User: The target is the HicB-like antitoxin of toxin-antitoxin system domain-containing protein from Candidatus Shapirobacteria, possibly just one domain of it.

Target sequence: MVNQSFKIILEQDEDGVFVASVPAVPGCFAEGKTYEKVMENIKEALSLCLDVANKDKDYHAKIDWSDGNKSKFFGIVNLNMPMLAC

Starting minibinder: SKRRSARRRFRKANLRFLKKMVKVLKASDDGSSKDELEEAISELEEISDAADEILEALDESDSPSFRDSFREPKRFARGVIERVRAKIKAA

Predicted structure:
């Protein structure tokens, strides 16, 4: 068994809804009202995308299978800047 | 908020796309009848058309990168449909 890992970008929109995406896998995104729900949903979406890739060579070729071998990634954080209105 | 609502509708539709695509691919592998496969393709086409409508509604008000993120499910649906139809014709 080979472990395949992918980086996930997690955001929260203005209504508080969590949104996740997998940049290495085209079309792989999900949402949820809680952190736990979005993590469940993105796992499901990713599993489905990988199932499609297993049966569709063109889609398989569009996935960045090397994403888990790149430098370690800790996260994306907001940097708040004290700015005037605008 | 129209933009956020459309984004949410599309994300939910995308999960439905993925589930339907996997079902169609499994049915194609399992030797389902041509009638069953054609019905599944029709359902995928309906979801693809709905996604096109959402994408059209977002086209003027969204950044190019956001529009690009919506293109991939549409392309995948067409590719899946084409592959299954080829299997039906070959069977």

Reply: Every structure and binding effect here is a model's prediction, with nothing measured in an assay.

User: What does the binder mutation L18I do?

Reply: L18, in binder helix 1, rests against the target's A45, L48 and C49. Isoleucine is predicted to destabilize the complex, so the starting design remains the running best. The variant cannot be placed reliably on the target, leaving no contacts to interpret. Branching near the backbone may fit this hydrophobic patch poorly.

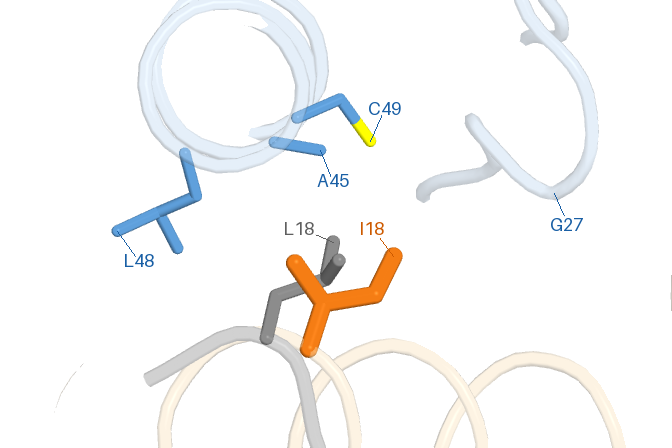
Binder L18I near target G27, A45, L48 and C49, with the old side chain gray, the new one orange and target residues blue. Throughout, dashed lines are the polar contacts of just the one model drawn; the text goes by what most predictions agree on, which may be fewer bonds.

User: What about R11F?

Reply: R11 in helix 1 touches target V19, F29 and E31, forming a salt bridge with E31. Predicted affinity increases, and R11F joins the running best. Phenylalanine meets the same residues plus A30. An aromatic ring probably covers this largely nonpolar strand surface well enough to outweigh the lost charge pair.

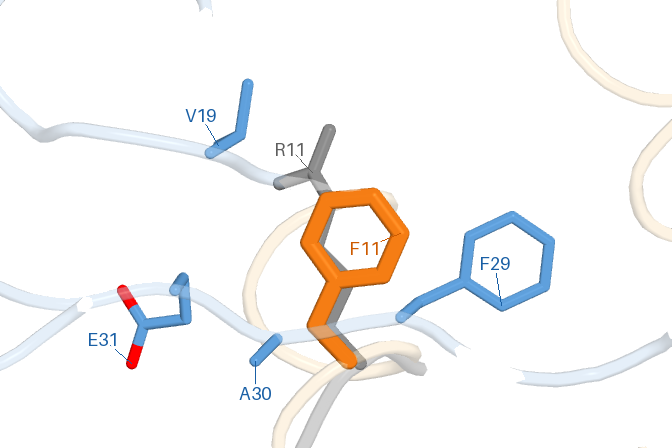
Binder R11F with target V19, F29, A30 and E31.

User: And P73V on top of that?

Reply: In the running best, P73 of helix 3 contacts target Y59. This mutation is expected to enhance affinity greatly and is carried forward. Valine lies against target P26 instead. Helix 1 contacts also shift: binder R7 pairs with target E31, while binder R8 loses its salt bridges to D13 and D15. Replacing proline restores a backbone hydrogen-bond donor, which may let helix 3 settle more favorably.

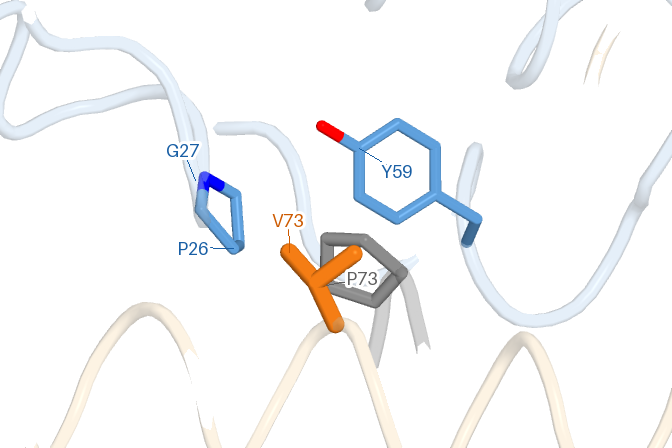
Binder P73V with target P26, G27 and Y59.

User: How does R7Y fare?

Reply: R7 in helix 1 now forms salt bridges with target D13 and E31. The variant comes out behind in the prediction, so arginine stays. Tyrosine finds no lasting contact with the target, and binder R4 loses its bridge to D15. A neutral ring seems a poor substitute for positive charge beside these acidic residues.

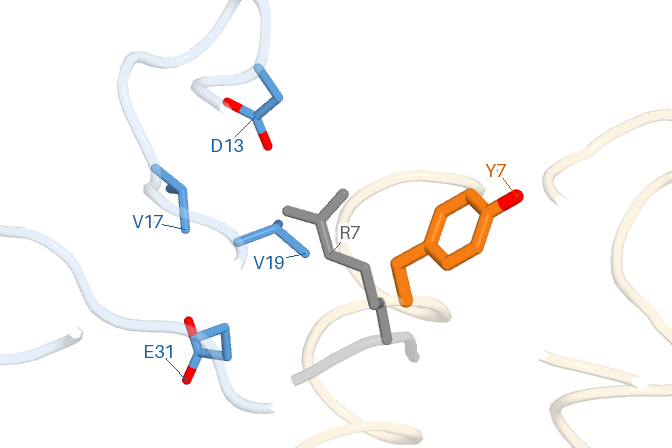
Binder R7Y with target D13, V17, V19 and E31.

User: What happens with L25I?

Reply: L25 in helix 1 leans on V52 and K55 of a target helix. Predicted affinity decreases sharply, and leucine is retained. Isoleucine keeps K55 but loses V52, and the contact between binder L15 and target L48 also disappears. Since the two side chains are isomers, shape is the likely issue.

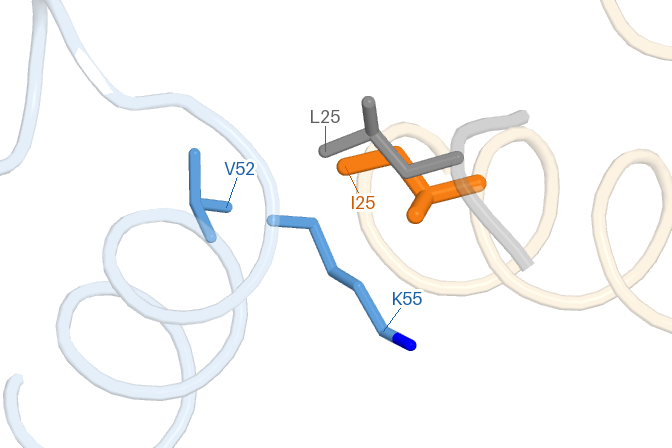
Binder L25I with target V52 and K55.

User: What does F10W change?

Reply: F10 in helix 1 sits against target F29. The variant is expected to be a weaker binder and is set aside. Tryptophan still touches F29, but binder N14 no longer does. The larger ring may disturb how neighboring side chains share that residue.

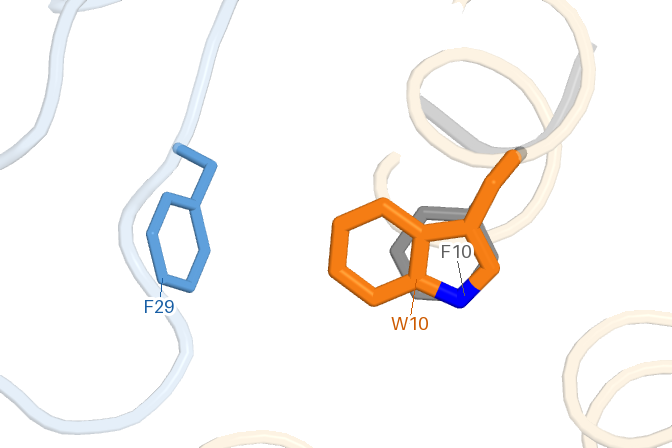
Binder F10W with target F29.

User: What about L18S?

Reply: In the running best, L18 of helix 1 contacts target L48 and C49. Serine is predicted to destabilize the complex severely, so it is not kept. No dependable bound arrangement emerges. A small polar side chain would plausibly leave the hydrophobic patch uncovered.

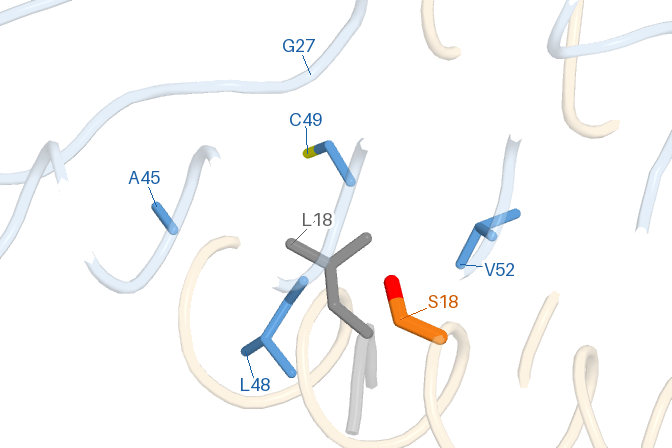
Binder L18S with target G27, A45, L48, C49 and V52.

User: And L18G?

Reply: This removes the same side chain from against target L48 and C49. The variant comes out far behind in the prediction, and L18 stays. Its placement is again too uncertain to read contacts from. Glycine may loosen the helix, but the results for isoleucine, serine and glycine together suggest that leucine's bulk and shape both matter.

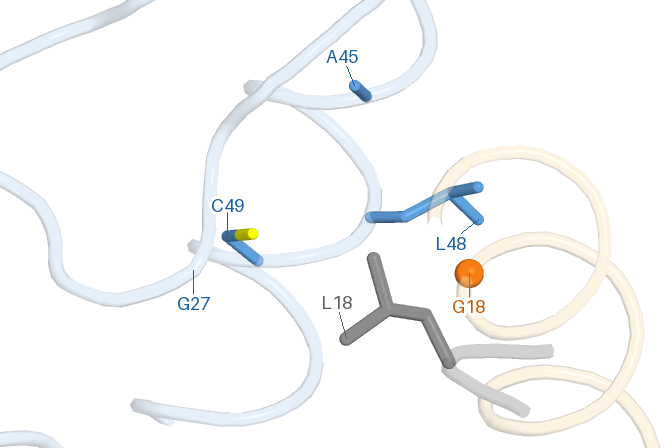
Binder L18G with target G27, A45, L48 and C49.

User: How does N14Y compare?

Reply: N14 in helix 1 hydrogen-bonds to the backbone of target G27 and touches F29. Tyrosine is expected to reduce affinity greatly, leaving the running best unchanged. It preserves both interactions, yet binder F11 loses target V19, and binder L15 loses E44 and L48. Accommodating the ring may push neighboring parts of the helix away.

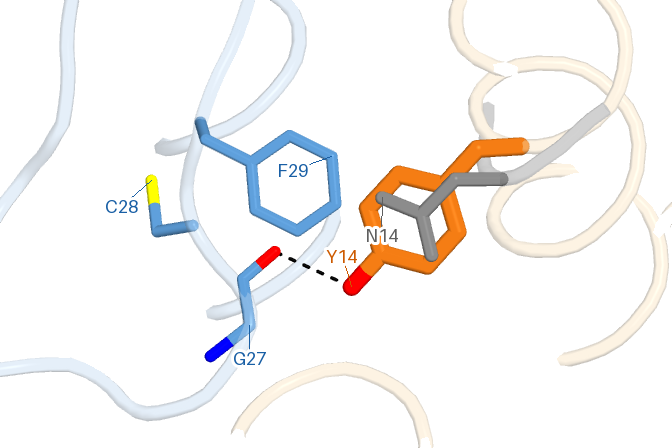
Binder N14Y with target G27, C28 and F29.

User: What is the effect of S69D?

Reply: S69 in helix 3 also hydrogen-bonds to the target's G27 backbone and contacts F29. Predicted affinity decreases steeply, so serine remains. Aspartate reaches F29 but loses the hydrogen bond, and salt bridges along helix 1 rearrange. A likely cause is that a charged carboxylate cannot donate a hydrogen bond as a hydroxyl can.

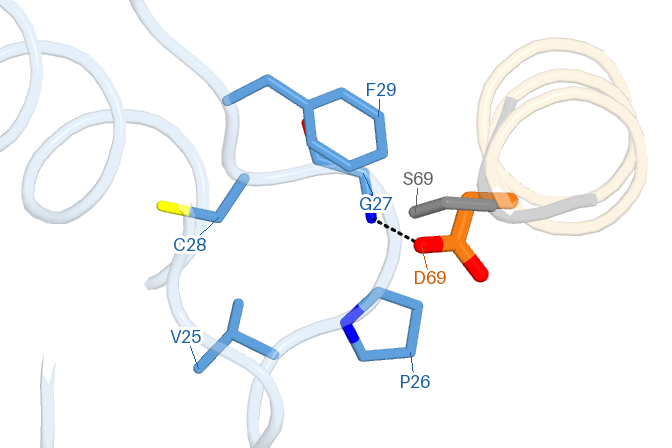
Binder S69D with target V25, P26, G27, C28 and F29.

User: What about F76S?

Reply: F76 in helix 3 lies against target D58, Y59 and K62. Serine is predicted to stabilize the complex, and this variant becomes the running best. S76 touches only Y59, while binder V73 switches from target P26 to Y59. The contacts alone do not explain the gain, though a bulky ring may have fitted awkwardly beside the charged residues.

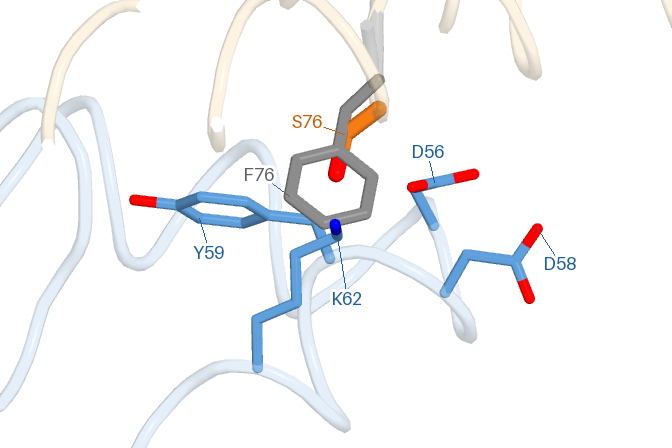
Binder F76S with target D56, D58, Y59 and K62.

User: How does F66L do?

Reply: F66 in helix 3 is another neighbor of target F29. The leucine variant is expected to be a weaker binder and is dropped. Leucine maintains that contact, while salt bridges near the start of helix 1 change partners. An aromatic ring may match F29 better than a smaller aliphatic group.

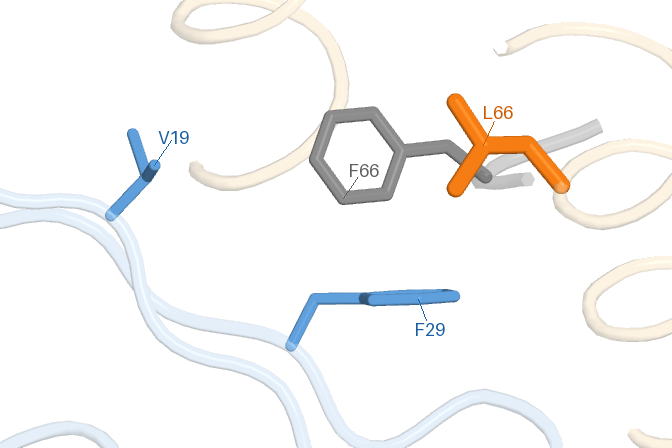
Binder F66L with target V19 and F29.

User: And V22K?

Reply: V22 in helix 1 currently touches target D51. The mutation is expected to reduce affinity, so valine stays. Lysine adds a salt bridge to D51, but binder L15 loses contact with target E44. The new charge pair may not repay the cost of restraining a flexible, well-hydrated side chain.

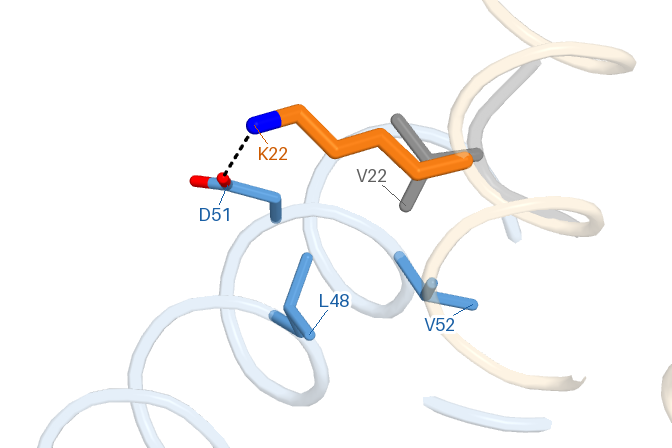
Binder V22K with target L48, D51 and V52.

User: What happens with N14S?

Reply: N14 still links helix 1 to the target's G27 backbone and to F29. The variant comes out behind in the prediction, and asparagine is kept. Serine only grazes those residues and lacks the hydrogen bond, while binder L15 loses target E44 and L48. With tyrosine apparently too large and serine too short, this site seems to need asparagine's intermediate reach.

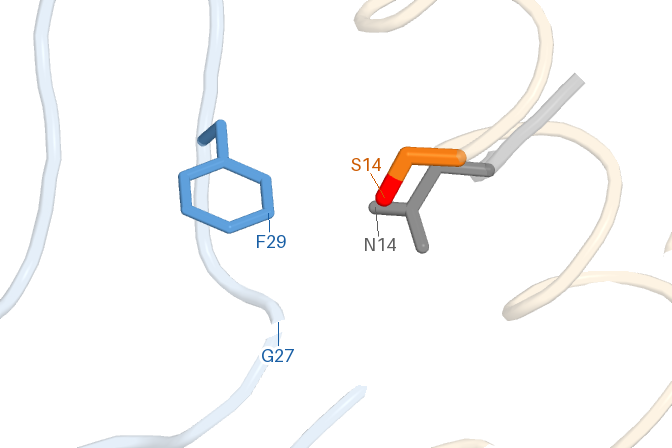
Binder N14S with target G27 and F29.

User: What does E72D do?

Reply: E72 in helix 3 touches target P26 and forms a salt bridge with K62. Predicted affinity decreases, so the running best keeps glutamate. Aspartate contacts both residues, but a backbone hydrogen bond with K62 replaces the salt bridge. The shorter side chain probably cannot position its charge as well.

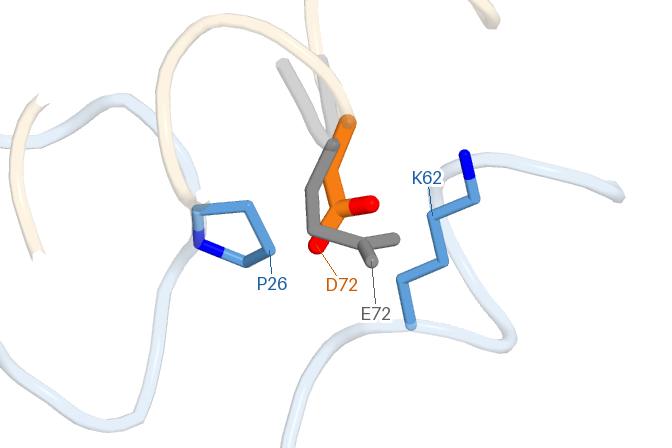
Binder E72D with target P26 and K62.

User: How about R8T?

Reply: R8 in helix 1 now rests against target E31. Predicted affinity is essentially unchanged, and the running best keeps R8. Threonine hydrogen-bonds to E31, perhaps trading one modest interaction for another.

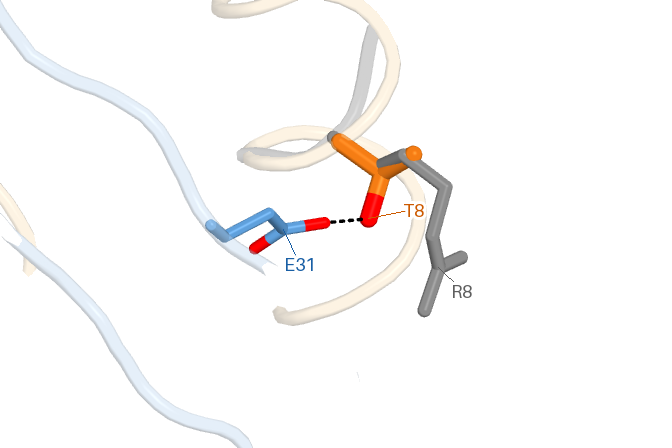
Binder R8T with target E31.

User: Which design is best overall?

Reply: The design carrying R11F, P73V and F76S, which is expected to be a much stronger binder than the starting one. Its interface is modelled with confidence.

Final sequence: SKRRSARRRFFKANLRFLKKMVKVLKASDDGSSKDELEEAISELEEISDAADEILEALDESDSPSFRDSFREVKRSARGVIERVRAKIKAA

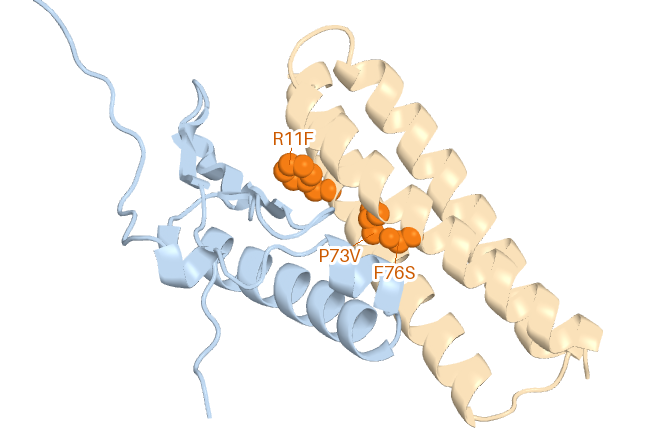
The final complex, with the target pale blue, the binder pale orange and the side chains changed by R11F, P73V and F76S as orange spheres.

User: What does this target want from a binder?

Reply: The predictions favor closely fitting hydrophobic side chains along binder helix 1: phenylalanine at 11 over target V19, F29 and A30, leucine at 18 against L48 and C49, and leucine at 25 against V52 and K55. Around target F29, they prefer phenylalanine to tryptophan at binder position 10 and to leucine at 66. In helix 3, they favor valine over proline at 73 and a small serine over phenylalanine at 76, both beside target Y59.

The preferred polar groups have a matching reach and charge. Binder N14 and S69 hydrogen-bond to the target's G27 backbone, binder R7 pairs with target D13 and E31, and binder E72 pairs with target K62. Binder position 8 appears more tolerant, at least of threonine.

The predictions argue against isoleucine at 18 or 25, tiny residues at 18, resizing N14, putting negative charge at 69, removing the charge at 7 and shortening E72. An added salt bridge is no guarantee of higher predicted affinity: V22K makes one and falls behind, while R11F gives one up and comes out ahead.